Designing a minibinder against a bacterial pentapeptide repeat protein

The target is a bacterial pentapeptide repeat-containing protein, possibly a single domain of it. The site lies in the loops at the beginning of its chain, and the binder is a 91-residue miniprotein.

Target sequence: MEKMRLDGANLQRANFSYAIMQLVNLKGADLMLANLEGAHMHAANLQEANLMLANMQKINLLDADLSGANLQGANLSGAILIKAKFDGATWTDGRICAPGSIGKCL

Starting binder: SSFELEFDFDEDDFLFKDPELYKKLTRTLIAIGEALAENAGNKESAAEIKALETKYTKKFSKLSKKQLKEHIKLYKEFRKEFKKIIEKLLQ

Modelled complex:
């Protein structure tokens, strides 16, 4: 099975609205200002990704790994965050999520 | 840095028995390629990706919703051409 590995990729301002992106590896990718509204990102790897100011409305992040990601200024209204990992992430308001942040930023 | 295209498909899985999924996967890969080409300033690759989008949008539009195997075949053909463009872009 061929896998798409986009770790570290420059995807600033990319339009992924309602895209099918389950299981994608975007570790360390630059998604600043990307449109991810309604994207299907079940079990995606977004560790250490830059999601600053991204539109993440209605995104499906079920089981996704966002540990260490930068979400400052991102819009998560309506997002599905069940089982998503946020350990060490920078939350939308700039606070750092504690270890054990699953489904929410502790 | 190496580029590998990976979607873990089980063709017997109910999720992947929907012909429309392959159209959506094609659009997702096009969006990824367009972003990579634009942010690299690579106009040649951007043009190639746009041409590929036009070609396969037309090809998919000719398939009925019941033609699952044809959708899968067309997606695999697209993925081969797309991979070549991306490998060149990321070299």
């Amino acid at each position: 099975m061929e896998k798409m590995r986009l770790d570290g990729a420059n995807l600033q301002r990319a339009n992924f609205s309602y895209a099918i992106m389950q299981l994608v590896n975007l570790k360390g990718a630059d998604l600043m200002l990307a449109n991810l509204e309604g994207a299907h990102m079940h079990a995606a790897n977004l560790q250490e990704a830059n999601l600053m100011l991204a539109n993440m409305q209605k995104i499906n992040l079920l089981d996704a790994d966002l540990s260490g990601a930068n979400l400052q200024g991102a819009n998560l209204s309506g997002a599905i965050l069940i089982k998503a990992k946020f350990d060490g992430a920078t939350w939308t308001d700039g606070r750092i999520c504690a270890p054990g942040s699953i489904g929410k930023c502790l | 840095s190496s580029f590998e295209l990976e979607f873990d498909f089980d063709e017997d899985d109910f999720l992947f028995k929907d012909p429309e999924l392959y159209k959506k996967l094609t659009r997702t890969l096009i969006a990824i390629g367009e972003a990579l080409a634009e942010n690299a300033g690579n106009k040649e690759s951007a043009a190639e990706i746009k041409a590929l989008e036009t070609k396969y949008t037309k090809k998919f539009s000719k398939l009925s919703k019941k033609q699952l195997k044809e959708h899968i075949k067309l997606y695999k053909e697209f993925r081969k051409e797309f991979k070549k463009i991306i490998e060149k872009l990321l070299q």

Every structure and binding outcome here comes from a prediction model, and none has been measured.

At the start, the binder's N-terminal loop runs alongside target Glu2 to Leu6, making backbone hydrogen bonds. Its first helix lies across the target's nonpolar Met4, Leu6, Leu11, Ala14, Phe16 and Ile20. All replacements are in the binder, and each trial is compared with the working design, the best one so far.

Trial 1. Is the variant with p.Leu21Gln and p.Ala35Val, both in the first helix, predicted to be a stronger or weaker binder than the working design? Result: Far weaker. Binder Leu21 only grazes target Ile20, while binder Ala35 rests against target Leu11 and Ala14. The variant has no reliable pose, so we cannot read its contacts. Added polarity at 21 or bulk at 35 could be responsible, and this pair does not separate them.

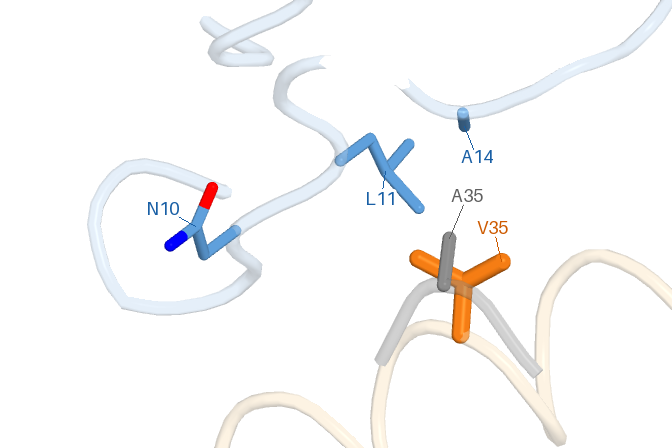
The p.Ala35Val site near target Asn10, Leu11 and Ala14, with the old side chain gray, the new one orange and target residues blue. The close-ups each come from a single predicted structure, whose polar contacts are dashed; the text counts only contacts that most of the models share.

Trial 2. Does the variant with p.Glu4Tyr and p.Leu5His in the N-terminal loop, plus p.Ala35Tyr, show enhanced predicted affinity? Result: No, greatly diminished. In the working design, Glu4 makes a salt bridge and a backbone hydrogen bond with target Arg5, and Leu5 touches target Met4. The replacements remove that charge, make position 5 more polar and put a large ring where alanine meets target Leu11 and Ala14. Any of these might explain why the model finds no convincing complex.

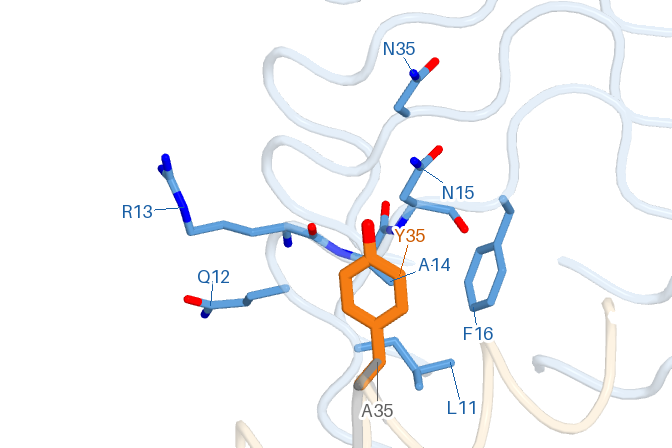
The p.Ala35Tyr variant laid onto the earlier pose, near target Leu11, Ala14 and Phe16.

Trial 3. Weaker or stronger in the model: the binder with p.Ser2Asn and p.Phe3Ile in the N-terminal loop, plus p.Leu21Ile? Result: Far stronger. Binder Phe3 lay against target Leu6, whereas Ile3 meets target Ala9. Asn2 brushes target Asp7, where serine had no steady partner, and position 21 gives up its faint touch on target Ile20. Binder Glu6 and Leu29 lose their contacts with target Met4. A compact, branched side chain may seat the loop better, though these contacts hardly explain so large a gain. All three replacements enter the working design.

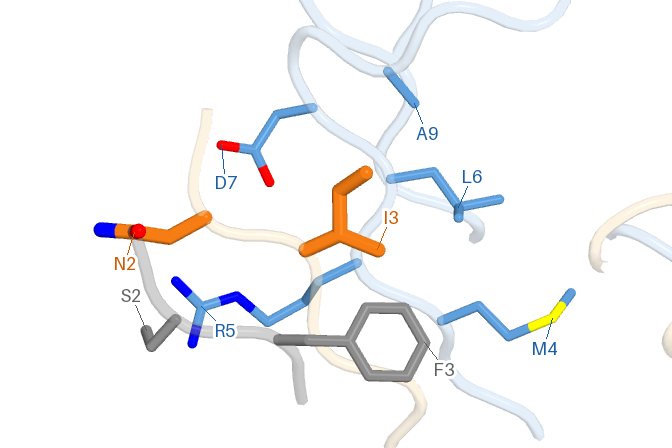
The p.Phe3Ile and p.Ser2Asn sites beside target Leu6, Asp7 and Ala9.

Trial 4. Do p.Glu4Ser and, in the first helix, p.Glu34Gln cost us anything in predicted binding? Result: No, the design gains binding. Binder Ser4 keeps the backbone hydrogen bond to target Arg5 but loses glutamate's salt bridge and packing. Position 34 has no steady target contact before or after. The salt bridge therefore seems dispensable, as exposed ion pairs often are, but the contacts do not explain the gain. Both replacements are carried forward.

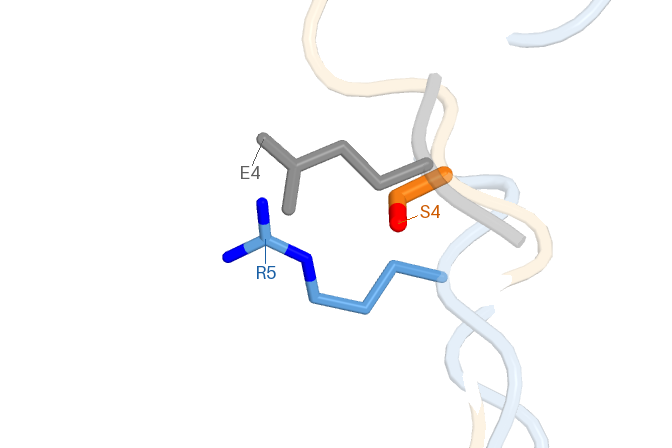
The p.Glu4Ser site beside target Arg5.

Trial 5. Is the variant with p.Phe14Tyr, in the loop before the first helix, and p.Tyr75Phe, in the third helix, expected to bind more strongly or more weakly? Result: More strongly. One ring gains a hydroxyl and the other loses one, and neither steadily touches the target in either form. Elsewhere, binder Asp8 gains a salt bridge with target Lys3 and binder Leu25 reaches target Met1, while binder Ile32 loses target Met4. The effect is presumably indirect, perhaps through how the binder's loop settles against its helices. Both replacements join the working design.

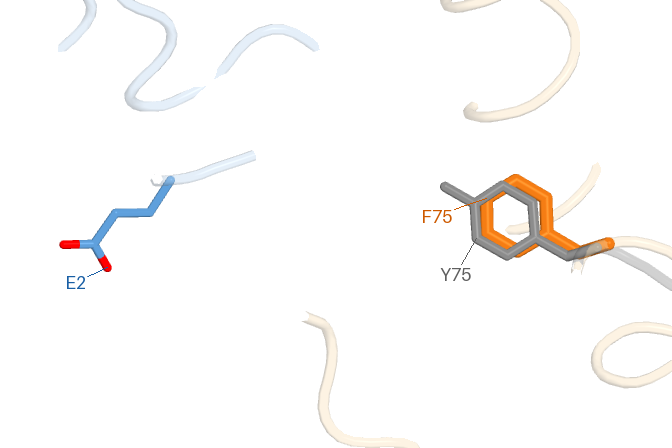
The p.Tyr75Phe site, shown with target Glu2.

Trial 6. Does the variant with p.Leu5Phe and, in the first helix, p.Leu36Phe show enhanced affinity in the prediction? Result: No, greatly diminished. Binder Leu5 touches target Met4 and Leu6, but Phe5 keeps only Leu6. Binder Phe36 extends leucine's contact with target Leu11 to Leu6 and Ala9. The loop rearranges its contacts: binder Ile3 leaves target Ala9, Phe7 leaves target Met1, and Asp8 trades its salt bridge for a backbone bond to target Glu2. The rings may crowd the loop, and new contacts evidently do not guarantee a better prediction.

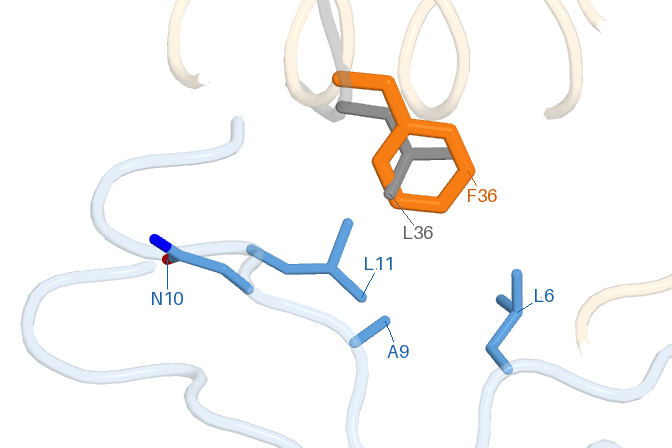
The p.Leu36Phe site among target Leu6, Ala9 and Leu11.

Trial 7. Weaker or stronger, as modelled: the binder with p.Ile3Phe and p.Ser4Glu, which restore two starting residues? Result: Far weaker. Binder Phe3 touches target Leu6 as well as Ala9, and Glu4 keeps the backbone bond and leans on target Arg5 without a salt bridge. Further along, binder Phe7 and Leu25 lose target Met1, and Asp8 loses target Lys3. This supports keeping Ile3 and Ser4 together, without telling us which matters more.

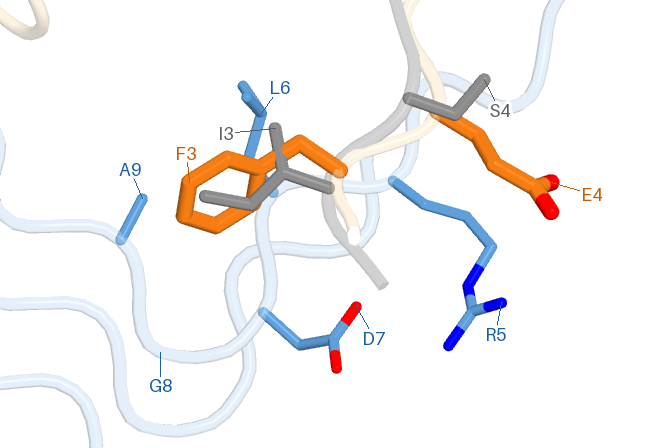
The p.Ile3Phe and p.Ser4Glu sites beside target Arg5, Leu6 and Ala9.

Trial 8. Do p.Leu25Gln and p.Leu36Thr, both in the first helix, cost us anything in computed binding? Result: Yes, a great deal is lost. In the working design, Leu25 covers target Met1 and Ile20, and Leu36 covers target Leu11. No dependable pose emerges for the variant. Polar side chains probably suit these greasy partners poorly, since burying an amide or hydroxyl is costly without a hydrogen-bond partner.

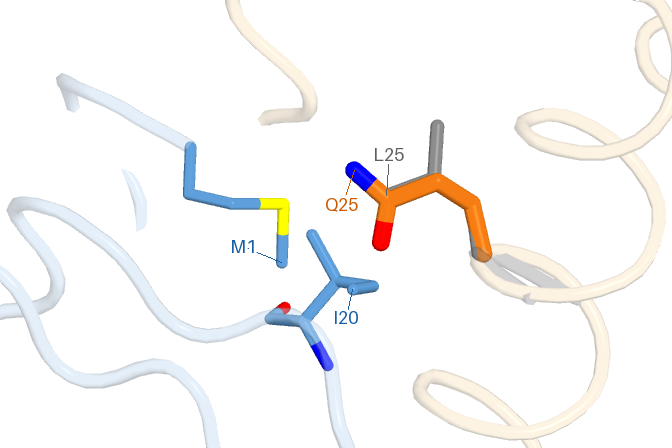
The p.Leu25Gln variant laid onto the earlier pose, near target Met1 and Ile20.

Trial 9. Is the variant with p.Asp8Glu in the loop, and p.Ile32Phe and p.Ala35Tyr in the first helix, a stronger or weaker predicted binder? Result: Far weaker. Binder Ile32 normally nestles among target Leu6, Phe16 and Met21, with Ala35 one turn away against target Leu11 and Ala14. The model cannot place the variant with confidence. Two large rings may overfill this face of the helix, although lengthening the acid that pairs with target Lys3 could also contribute.

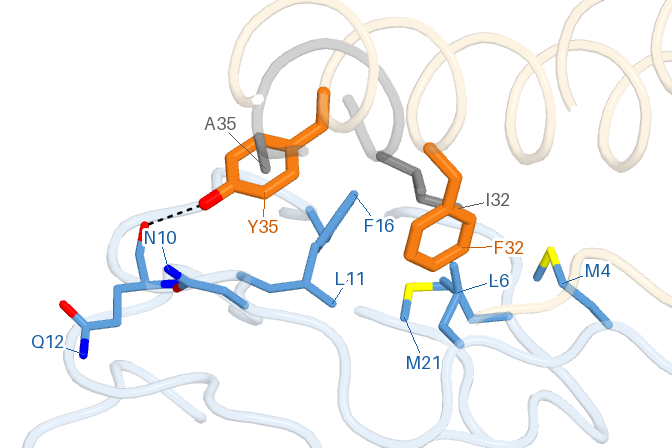
The p.Ile32Phe and p.Ala35Tyr sites near target Leu6, Leu11, Phe16 and Met21.

Trial 10. Does the variant with p.Ile3Trp, plus p.Thr28Ile and p.Asn39Leu in the first helix, show enhanced modelled affinity? Result: No, greatly diminished. Binder Thr28 touches target Ala19 and hydrogen-bonds to the backbone of target Ile20. Binder Asn39 bonds to target Asn10 and to the backbone of Asn10 and Gln12. Isoleucine and leucine side chains cannot make these bonds, and tryptophan is much bulkier than the Ile3 beside target Ala9. Either problem could account for the lack of a trustworthy pose.

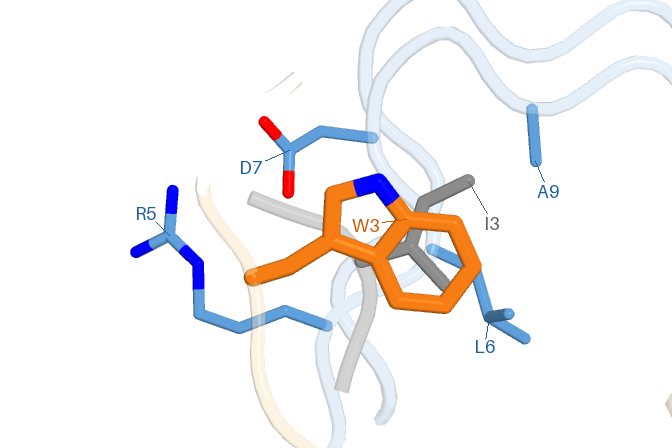
The p.Ile3Trp variant laid onto the earlier pose, near target Leu6, Asp7 and Ala9.

Trial 11. Weaker or stronger in prediction: the binder with p.Ser4Gln and, in the first helix, p.Ala31Gly? Result: Neither. Binder Gln4 keeps the backbone bond to target Arg5, which needs no particular side chain. Binder Ala31 rests on target Phe16, whereas Gly31 only skims target Asn15 and Phe16. Both positions seem to have some latitude, and the working design stays as it is.

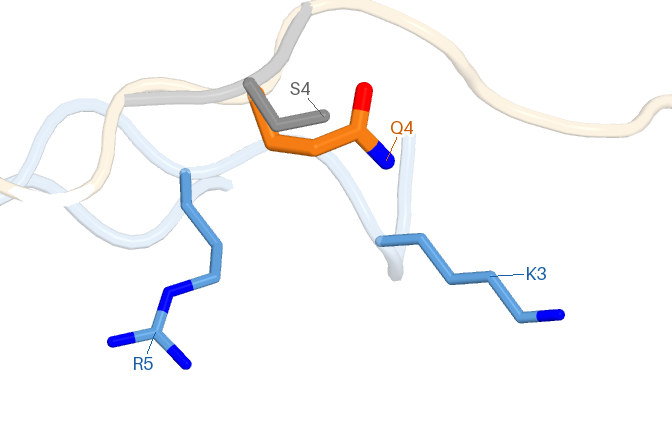
The p.Ser4Gln site near target Lys3 and Arg5.

Trial 12. Do p.Ile3Leu and p.Ile32Lys cost us anything in expected binding? Result: Yes, the loss is large. No credible pose is found. Lysine brings a charge to where binder Ile32 meets target Leu6, Phe16 and Met21, all nonpolar, which makes it the likelier cause. We cannot clear Leu3, however, because its different branching may alter the fit against target Ala9.

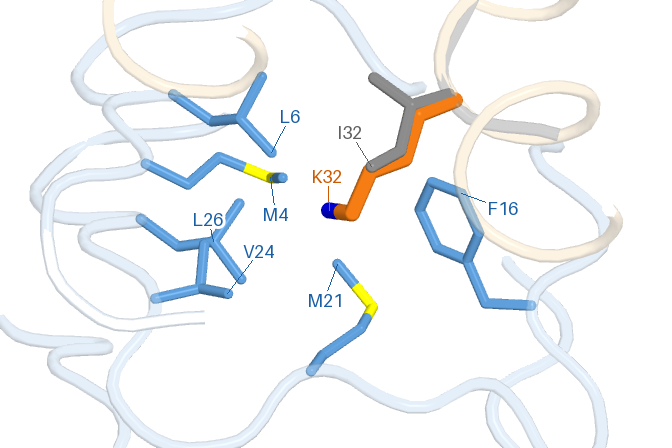
The p.Ile32Lys variant laid onto the earlier pose, near target Leu6, Phe16 and Met21.

Trial 13. Is the variant with p.Ser4His, p.Leu5Ile and p.Asp12Lys, all ahead of the first helix, predicted to be stronger or weaker? Result: Weaker. Binder His4 keeps the backbone bond to target Arg5 and adds packing against it. Ile5 retains target Leu6 but loses Met4, which binder Ile32 now touches, and binder Leu25 loses target Met1. Position 12 has no steady contact with either charge. Leucine's shape may span target Met4 and Leu6 better, but the three effects are not separated.

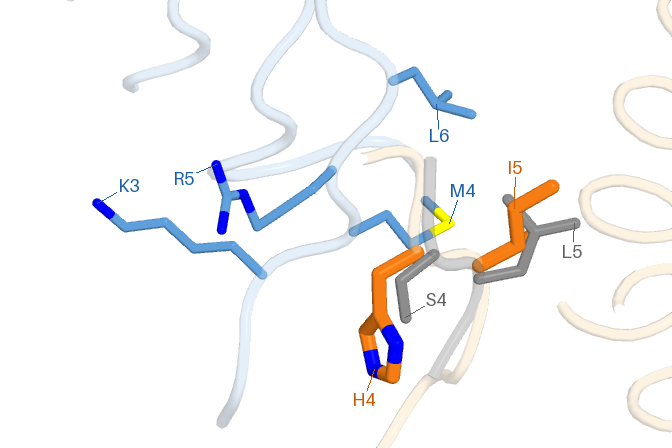
The p.Ser4His and p.Leu5Ile sites along target Met4, Arg5 and Leu6.

Trial 14. Does the variant with p.Ile21Thr and p.Ala35Val show enhanced computed affinity? Result: No, comparable. Binder Ile21, which by now rests on target Ile20, gives way to a threonine that just grazes it. Val35 keeps alanine's partners, target Leu11 and Ala14. Binder Ile3 loses target Ala9, Phe7 moves from target Met1 to Lys3, and Asp8 exchanges its salt bridge for contacts with target Met1 and Glu2. Valine can thus fit here, so the loss in trial 1 may reflect Gln21 or that earlier sequence background. The working design is unchanged.

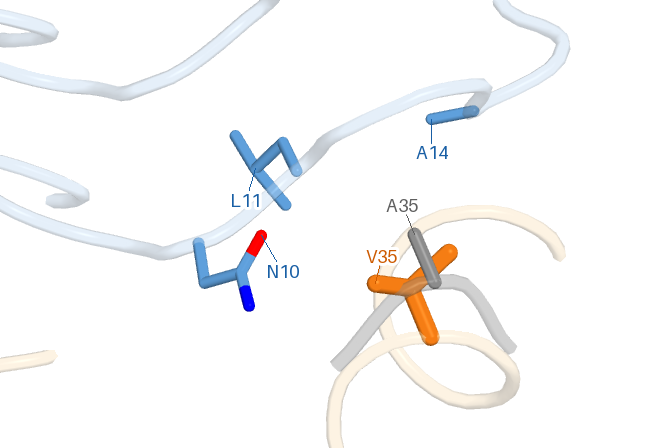
The p.Ala35Val site beside target Asn10, Leu11 and Ala14.

Trial 15. Weaker or stronger, by the model: the binder with p.Leu5Trp and p.Phe7Ala in the loop, plus p.Ala31Leu? Result: Far weaker. The pose shifts. Binder Trp5 keeps target Met4 but trades Leu6 for packing and a backbone bond with Arg5. Where binder Phe7 covered target Met1 and Met4, Ala7 scarcely reaches target Glu2 to Met4. Leu31 loosens alanine's contact with target Phe16 to a light touch there and on Ala19. Binder Ile21 and Thr28 find new partners, while Asp8 loses its salt bridge. Redistributing so much bulk probably spoils the fit.

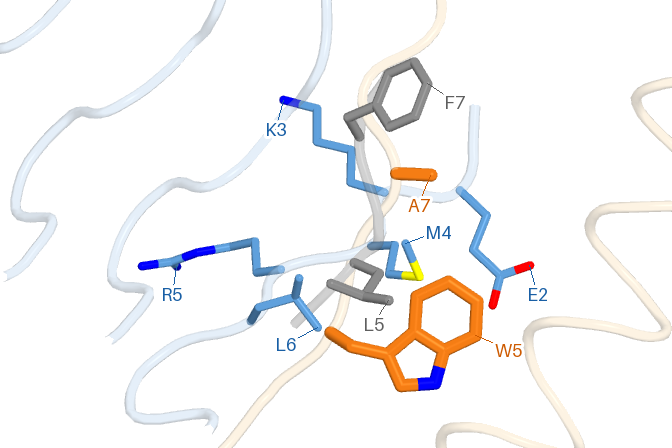
The p.Leu5Trp and p.Phe7Ala sites along target Glu2 to Leu6, with the old binder laid onto the new pose.

Trial 16. Do p.Asp8Asn and p.Leu36Ala cost us anything in predicted binding? Result: Yes, much is lost. The model settles on no firm pose. Asparagine lacks the charge with which binder Asp8 pairs with target Lys3, and alanine has far less reach than Leu36 toward target Leu11. Since trial 14 loses that salt bridge without penalty, the shortened side chain at 36 is the stronger suspect.

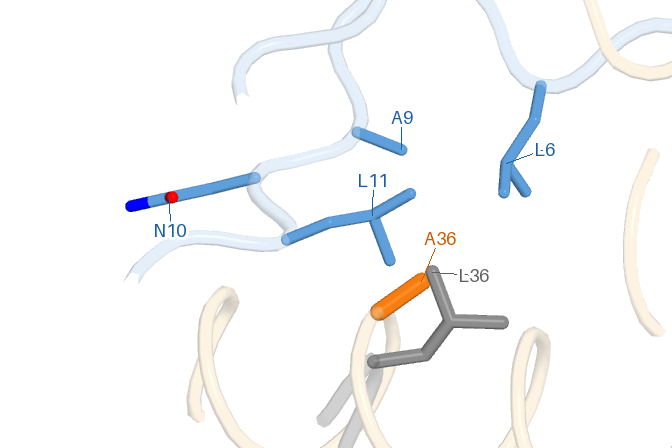
The p.Leu36Ala site near target Leu6, Ala9 and Leu11.

The best design overall comes from trial 5. It has a confidently modelled interface and is predicted to bind far better than the start. It carries p.Ser2Asn, p.Phe3Ile, p.Glu4Ser, p.Phe14Tyr, p.Leu21Ile, p.Glu34Gln and p.Tyr75Phe.

Final binder: SNISLEFDFDEDDYLFKDPEIYKKLTRTLIAIGQALAENAGNKESAAEIKALETKYTKKFSKLSKKQLKEHIKLFKEFRKEFKKIIEKLLQ

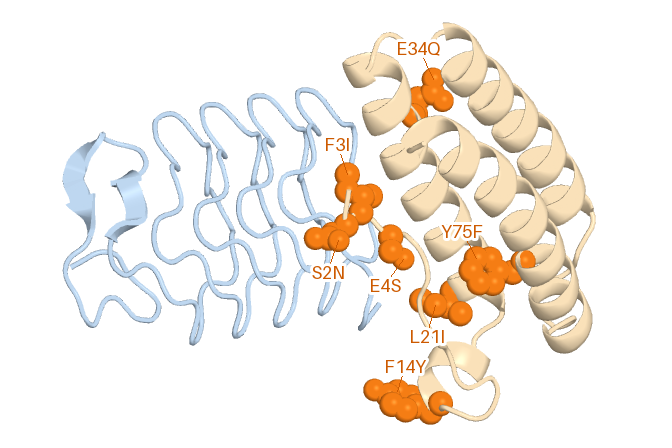
The whole final complex, with the target pale blue, the binder pale orange and side chains that differ from the start as orange spheres.

What does this target want from a binder? Every trial changes several residues, so preferences at single positions are inferences. In the binder's loop, the predictions favor Ile3 against target Ala9, Leu5 across target Met4 and Leu6, and Phe7 over target Met1 and Met4. Position 4 supplies a backbone bond to target Arg5, with serine or glutamine serving. Binder Asp8 pairs with target Lys3, though that bridge appears replaceable.

Along the first helix, they favor medium-sized aliphatic side chains: Leu25 on target Met1 and Ile20, Ile32 among target Leu6, Phe16 and Met21, and Leu36 on target Leu11. They favor small residues at 31 and 35, with glycine and valine respectively tolerated, and polar Thr28 and Asn39 to bond with the target's backbone. On this evidence, avoid large rings at binder positions 3, 5, 32, 35 and 36, polar or charged residues at 25, 32 and 36, alanine at 7 or 36, and nonpolar substitutes at 28 and 39.